# Designing a nanobody against archaeal ribosomal protein uL14

The site on the archaeal large ribosomal subunit protein uL14 posed a problem of mixed chemistry. Its strands, a helix and the adjoining loops placed isoleucines and leucines among lysines, acidic residues and asparagines. A binder had to cover nonpolar surface without leaving the neighboring polar groups cut off from both water and partners.

Target sequence: MGTRRKLGRKRIVKPRTSYGVSNGSRLFITDNSGAKIAKIINVDHTKTRQRRLPKATVGDVVTVTIKKGKPELRGNILKAVVVRQRRIFRRIDGTRLCFEDNAGVIITPEGDPKGTEIRGPIAREAAEMFPRLASISSLIV

Starting nanobody (VHH): QLQLVESGGGLVQAGGSMRLSCAASRNDPNYDYGWHRQAPGKQRELVAKIYEEVTLYADSVKGRFTISRDNTKNTVYLQMNSLKVEDTAVYYCAAFDQNTFSDYWGQGTQVTVSS

Predicted structure:
Amino acid sequence: MGTRRKLGRKRIVKPRTSYGVSNGSRLFITDNSGAKIAKIINVDHTKTRQRRLPKATVGDVVTVTIKKGKPELRGNILKAVVVRQRRIFRRIDGTRLCFEDNAGVIITPEGDPKGTEIRGPIAREAAEMFPRLASISSLIV
Amino acid sequence: QLQLVESGGGLVQAGGSMRLSCAASRNDPNYDYGWHRQAPGKQRELVAKIYEEVTLYADSVKGRFTISRDNTKNTVYLQMNSLKVEDTAVYYCAAFDQNTFSDYWGQGTQVTVSS
Repeated sequence: MGTRRKLGRKRIVKPRTSYGVSNGSRLFITDNSGAKIAKIINVDHTKTRQRRLPKATVGDVVTVTIKKGKPELRGNILKAVVVRQRRIFRRIDGTRLCFEDNAGVIITPEGDPKGTEIRGPIAREAAEMFPRLASISSLIV
Repeated sequence: QLQLVESGGGLVQAGGSMRLSCAASRNDPNYDYGWHRQAPGKQRELVAKIYEEVTLYADSVKGRFTISRDNTKNTVYLQMNSLKVEDTAVYYCAAFDQNTFSDYWGQGTQVTVSS
């Protein structure tokens, strides 16, 4: 596992059946970008075999529309990283965990966070895939 | 700076069809594109947006309007079918930069639907 391979995308090897959100799911936006609530309208899988999969887990990129937040952001299509999910997921070491909500952080298409601060915990999977999220997070679980 | 030029507006009978075009001065894959409209005495409202393969429509136009993009021509289209008098408005092409959150607007094109 090369260190540069952890930038951008979650490793392909992970426990099966860990997807906690899908098209139509709501995400609480836990950063200070100006968005508050987003709805997933597409799940962004870069690998061709999975581009039709409408499900996402922590560390995945989703395309959302903004339902609540600053007026200039509402109705716009943005990218977000899933940083928390309610559904239990497993890690390679056998750890099982879940969060109290489904949450996301707004990113640019290049993967940089749009906000300057993330409130609350984020999953390690998201921080590993997007190191720039780790740098503005206060708690990585 | 991105420039947007709308065309294709005009007068059309109710029940008819019309296609609006929006030429963008450059091809930038990080922009979403959309159409807004402003009827006399009303606030500007979103009609449709497109970003990559993802589209979004206002409820009032779902099933009647289709947004599409031709990346080879840097052009965004709005196909408007089953037009109603209520669709009469100035239609504006808009772009939103996903990196800077900046908006760009065209000058608008009048669409008039007569009964």

All structures and binding changes described here were computed from predicted interfaces, and none was measured. Residues are numbered sequentially along each chain, without an antibody numbering scheme. Each variant was made from, and compared with, the best design so far.

## 1. Y51Q

Tyr51, in the binder's CDR2, rested against the target's strand residues Ile77 and Lys79. Predicted affinity decreased with glutamine, and the starting design was kept. The variant could not be placed confidently, but the broad ring probably covered these side chains better than a flexible amide could.

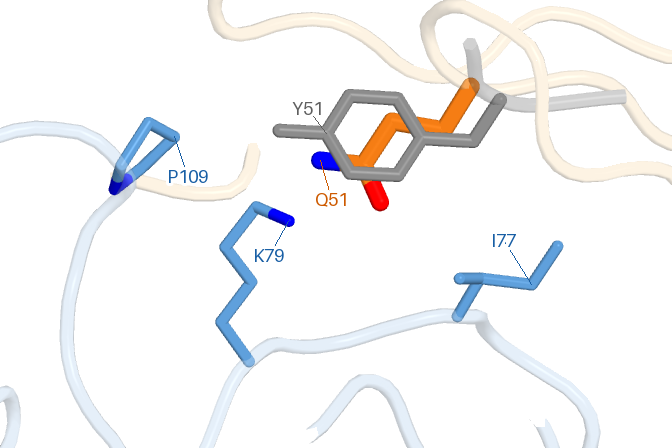
Y51Q, with the old side chain in gray, the new one in orange, and target residues Ile77, Lys79 and Pro109 in blue. Throughout, dashed lines are the polar contacts of just the one model drawn; the text follows the consensus of the predictions, so the two can differ.

## 2. F101Q

In CDR3, Phe101 lay against Leu73, Leu78 and Lys114 of the target. The calculation disfavored glutamine, so phenylalanine stayed. No reliable binding geometry emerged. A smaller, polar side chain was presumably a poor partner for two leucines and the hydrocarbon stem of a lysine.

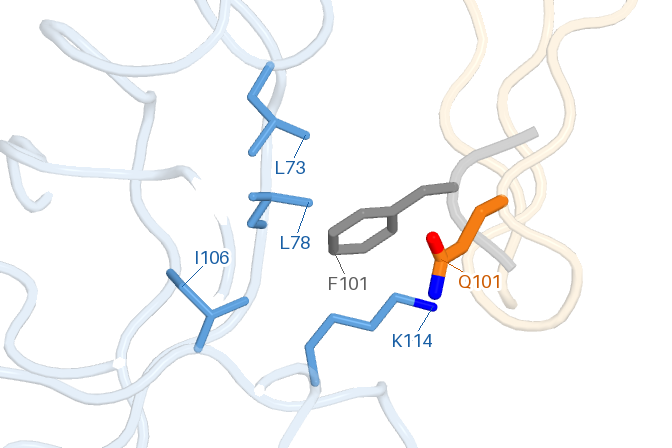
F101Q laid onto the earlier design's pose, with target residues Leu73, Leu78, Ile106 and Lys114.

## 3. N99H

The backbone of Asn99 in CDR3 formed a hydrogen bond to the target's Lys114. Histidine was predicted to be neutral and was not adopted. It kept that bond, touched target residues Thr108 and Glu110, and hydrogen-bonded to the latter. The added contacts may have only repaid the cost of displacing water.

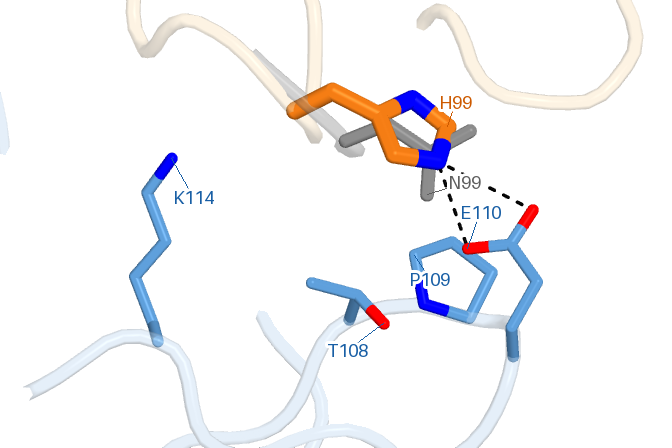
N99H beside target residues Thr108, Pro109, Glu110 and Lys114.

## 4. K49M

Lys49 of CDR2 leaned on the target's Asn76 and hydrogen-bonded to it. Methionine was expected to reduce affinity, and the substitution was dropped. The modelled complex was uncertain. Methionine has much of lysine's length but lacks its charged amino group, suggesting that the polar tip mattered.

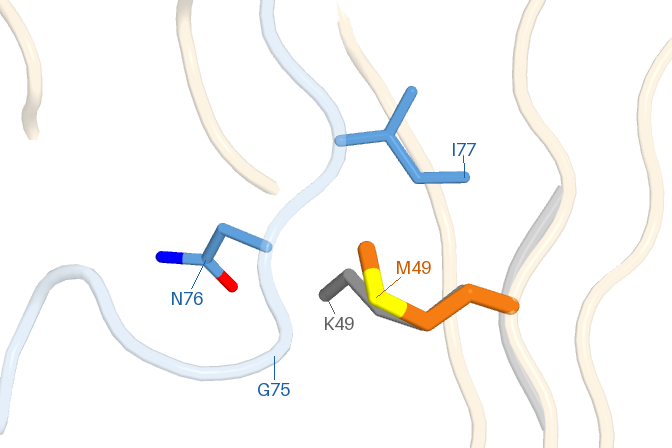
K49M superimposed on the earlier design's pose, near target residues Gly75, Asn76 and Ile77.

## 5. F101D

This variant put aspartate in place of the CDR3 ring that contacted the target's Leu73, Leu78 and Lys114. It was inferior by the score and was set aside. With no dependable pose, there was no evidence of pairing with Lys114. A short carboxylate would probably cover little of the leucines and be costly to bury beside them.

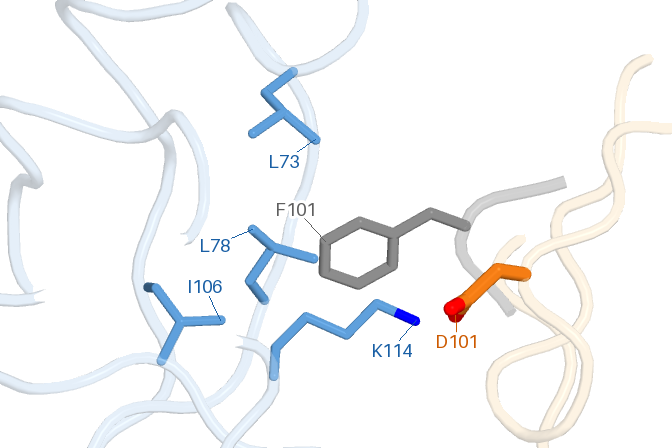
F101D laid onto the earlier design's pose, among target residues Leu73, Leu78, Ile106 and Lys114.

## 6. K49T

Threonine replaced Lys49, the CDR2 partner of the target's Asn76. The substitution was predicted to be deleterious, so lysine remained. The new contacts could not be assigned with confidence. Threonine can form hydrogen bonds, but it may have been too short to reach the same partner.

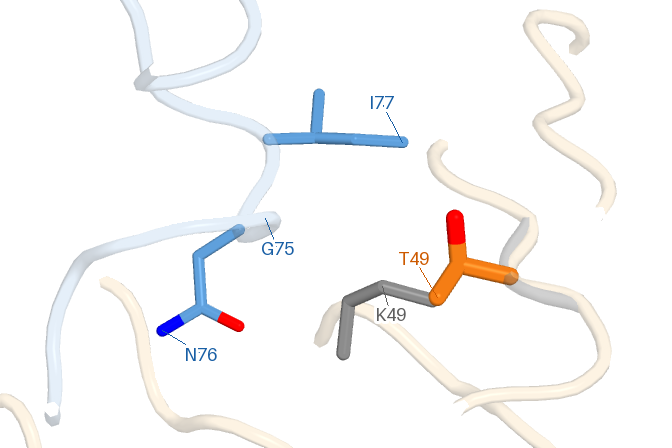
K49T overlaid on the earlier design's pose, with target residues Gly75, Asn76 and Ile77.

## 7. Q98R

Gln98 in CDR3 hydrogen-bonded to the backbone of the target's Ile77 and lay against Leu78 and Pro109. Arginine lowered predicted affinity and was not kept. The prediction gave no trustworthy arrangement, though a long, charged side chain plausibly suited the nonpolar Leu78 and Pro109 poorly.

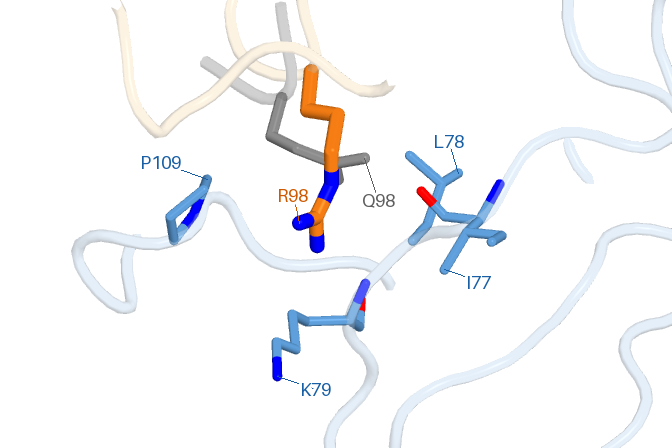
Q98R with target residues Ile77, Leu78, Lys79 and Pro109.

## 8. F101W

Phe101, the CDR3 residue against the target's Leu73, Leu78 and Lys114, became tryptophan. Predicted affinity increased, making this variant the best design so far. Trp101 retained those partners and also reached Ser33 and Ile106 of the target. The larger ring system apparently filled space that phenylalanine had left open, while still covering the leucines.

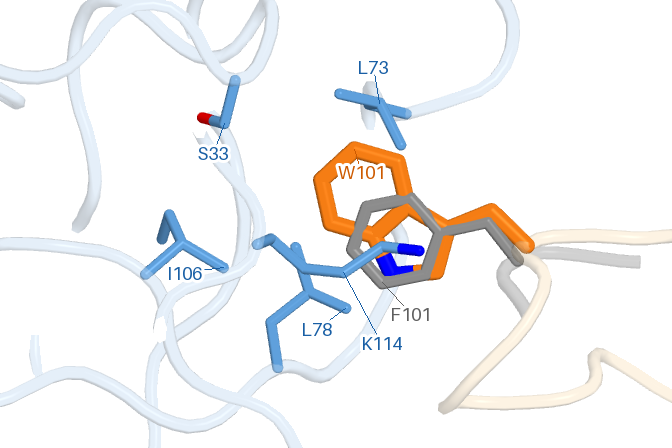
F101W among target residues Ser33, Leu73, Leu78, Ile106 and Lys114.

## 9. K49H

In the design carrying F101W, Lys49 of CDR2 still hydrogen-bonded to the target's Asn76. Histidine was strongly disfavored by the calculation and was discarded. Its placement was unresolved. Together with methionine and threonine, it suggested that this position needed lysine's combination of reach and a charged hydrogen-bond donor.

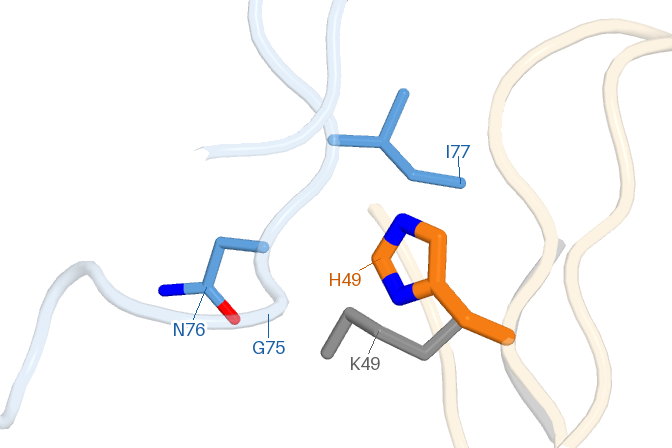
K49H laid onto the earlier design's pose, beside target residues Gly75, Asn76 and Ile77.

## 10. D32Q

Asp32 in CDR1 only grazed the target's Ile77. Glutamine was expected to enhance affinity greatly, and D32Q+F101W became the best design so far. Gln32 settled against Ile77 and hydrogen-bonded to its backbone, although the binder's Asn30 lost its contacts with target residues Pro109 and Glu110. The longer, neutral side chain probably reached the strand more easily and was cheaper to bury than a carboxylate.

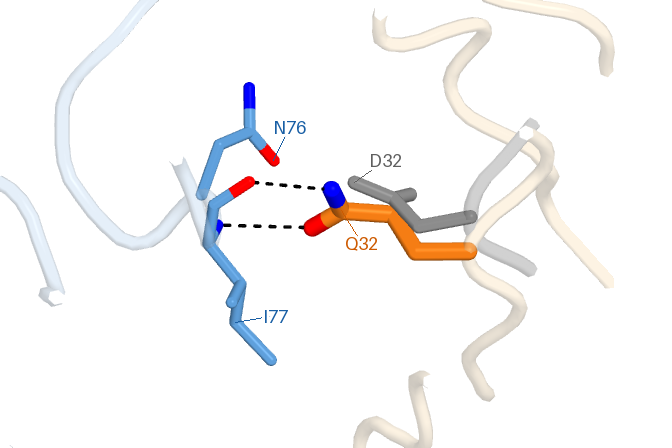
D32Q next to target residues Asn76 and Ile77.

## 11. V54G

Val54 of CDR2 sat against the target's strand residue Ile41. With glycine, predicted affinity decreased sharply, so valine was retained. Gly54 made no lasting contact with the target. The binder's Tyr51 and Glu52 lost their packing and salt bridge, respectively, with target Lys79, and its Leu56 left target Thr65.

The binder's Glu53 took over the salt bridge but came near the like-charged target Asp44, while its Phe96 gained contact with target Leu73. Valine thus seemed both to cover Ile41 and to hold CDR2 in position, which flexible glycine could not do.

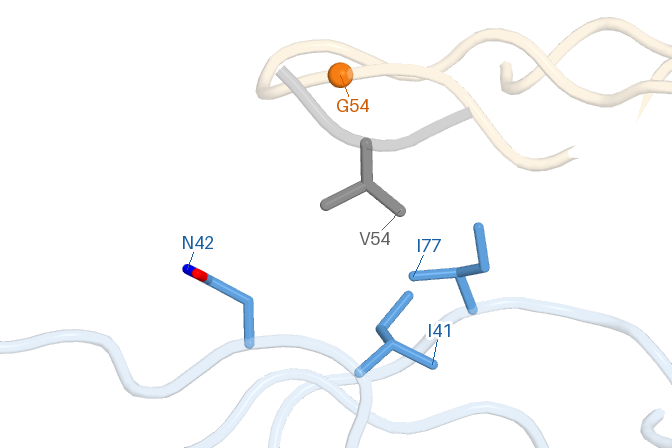
V54G with target residues Ile41, Asn42 and Ile77.

## 12. Q98L

By this stage, the only steady partner of Gln98 in CDR3 was the target's Pro109. Leucine was predicted to be beneficial, and D32Q+Q98L+F101W became the best design so far. Leu98 contacted both Leu78 and Pro109, and the binder's Asn30 regained its packing against Pro109 and its hydrogen bond to target Glu110. A nonpolar side chain likely matched this patch better than glutamine or arginine did.

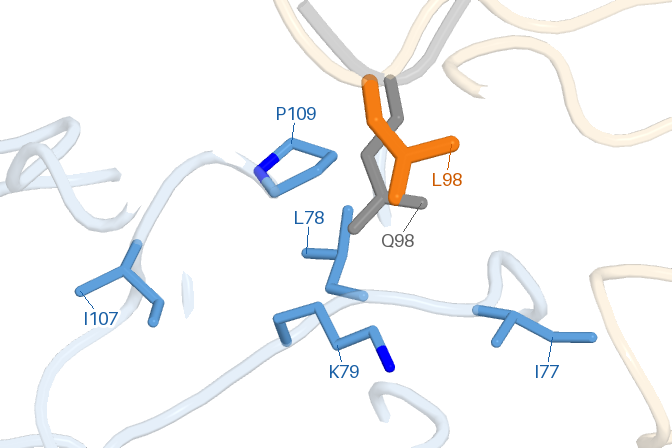
Q98L near target residues Ile77, Leu78, Lys79, Ile107 and Pro109.

## 13. D103H

Asp103 in CDR3 had no persistent partner on the target. The calculation rated histidine about the same, and aspartate stayed. His103 touched the target's helix residue Glu72 and hydrogen-bonded to its backbone. These new contacts did not explain the unchanged outcome.

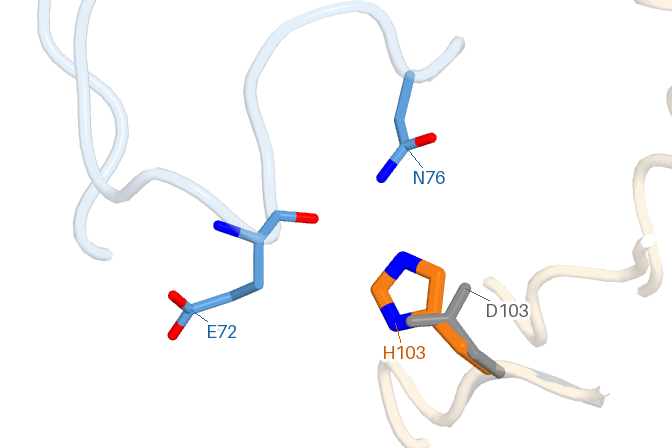
D103H with target residues Glu72 and Asn76.

## 14. E53S

Glu53 of CDR2 made only a glancing contact with the target's Asn42. Predicted affinity was essentially unchanged with serine, which was not carried forward. Ser53 had no stable target contact, so the position probably contributed little in this pose.

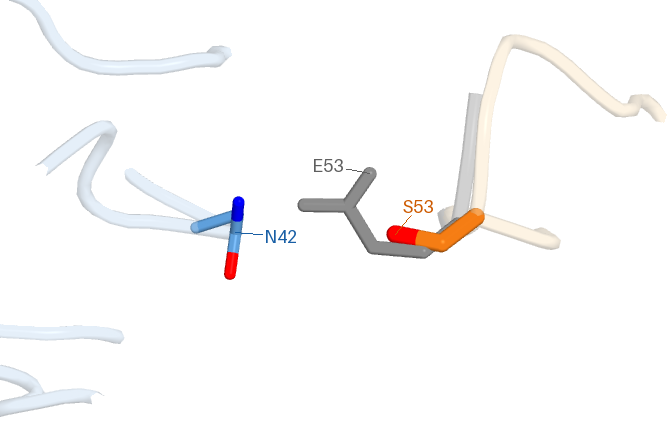
E53S and the target's Asn42.

## 15. N99S

Serine replaced Asn99, whose backbone linked CDR3 to the target's Lys114. The variant was comparable by the score, and asparagine was kept. Ser99 preserved the backbone hydrogen bond and added one to target Glu110. As with histidine, bonding to this loop glutamate seemed to offer little advantage over leaving it in water.

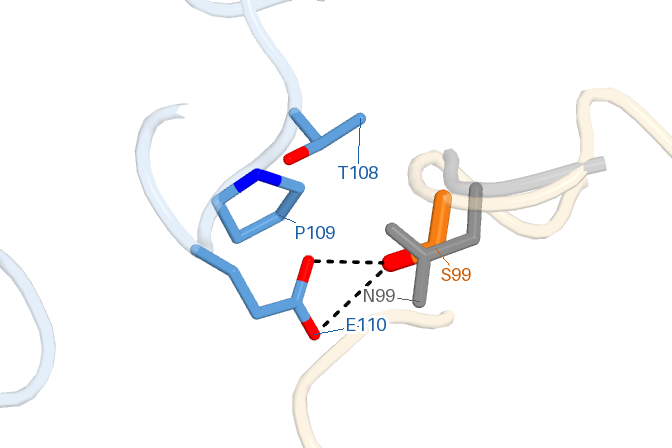
N99S beside target residues Thr108, Pro109 and Glu110.

## 16. W101Q

Trp101 in CDR3 spanned the target's Ser33, Leu73, Leu78, Ile106 and Lys114. Glutamine was predicted to be strongly deleterious, and tryptophan remained. No convincing pose was found. The result agreed with the earlier substitutions here, implying that this largely nonpolar patch called for a broad hydrophobic side chain.

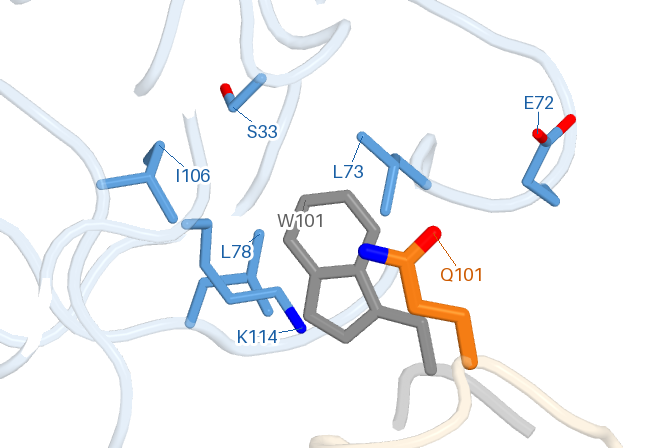
W101Q among target residues Ser33, Glu72, Leu73, Leu78, Ile106 and Lys114.

## 17. L56I

Leu56 of CDR2 rested on the target's strand residues Thr65 and Ile77. Isoleucine was neither favored nor disfavored by the calculation, so leucine was left in place. Ile56 touched the same residues, suggesting that either branching pattern could cover this surface.

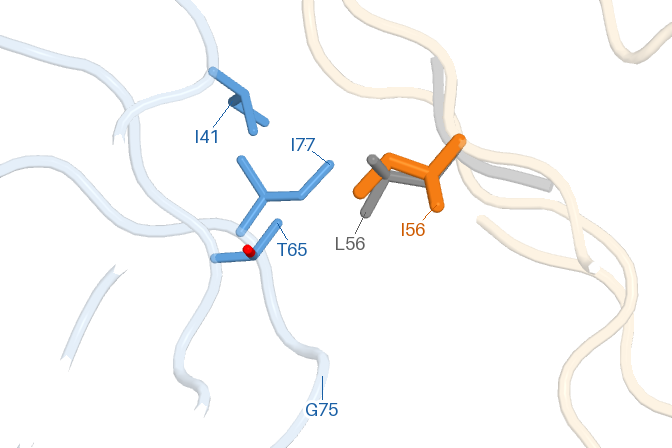
L56I with target residues Ile41, Thr65, Gly75 and Ile77.

## The final design and what the predictions favor

The best design overall was D32Q+Q98L+F101W. Its predicted affinity was far higher than that of the starting nanobody, and its interface was modelled with confidence.

Final sequence: QLQLVESGGGLVQAGGSMRLSCAASRNDPNYQYGWHRQAPGKQRELVAKIYEEVTLYADSVKGRFTISRDNTKNTVYLQMNSLKVEDTAVYYCAAFDLNTWSDYWGQGTQVTVSS

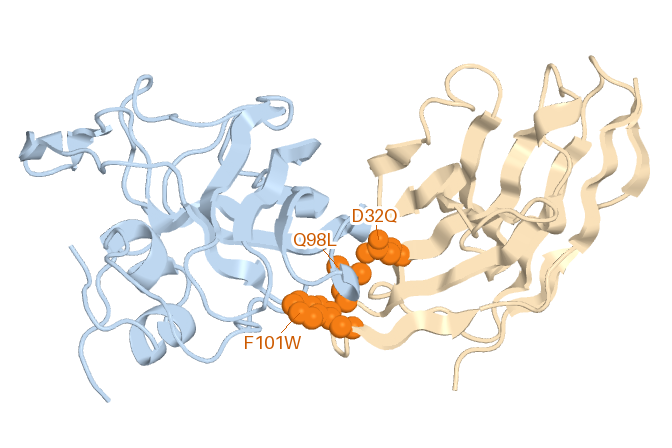
The whole final complex, with the target in pale blue, the binder in pale orange and the side chains of D32Q+Q98L+F101W as orange spheres.

The predictions favored a binder that covered the nonpolar surface around the target's Ile77 and Leu78. In CDR3, this meant a large aromatic side chain at position 101, with tryptophan the best of those tried, and a nonpolar leucine at 98. In CDR2, it meant keeping the ring of Tyr51 and the branched side chain of Val54, with either leucine or isoleucine at 56. The binder's Asn30, Glu52 and Phe96 also made contacts but were never varied.

The favored polar side chains were those long enough to bond to the target's strand: a neutral glutamine at binder position 32 for the Ile77 backbone, and lysine at 49 for Asn76. Extra hydrogen bonds from binder positions 99 and 103 brought no predicted gain, and 53 tolerated serine. The calculations argued against small polar or acidic residues at 101, arginine at 98, glutamine at 51, glycine at 54, and every tested replacement of Lys49.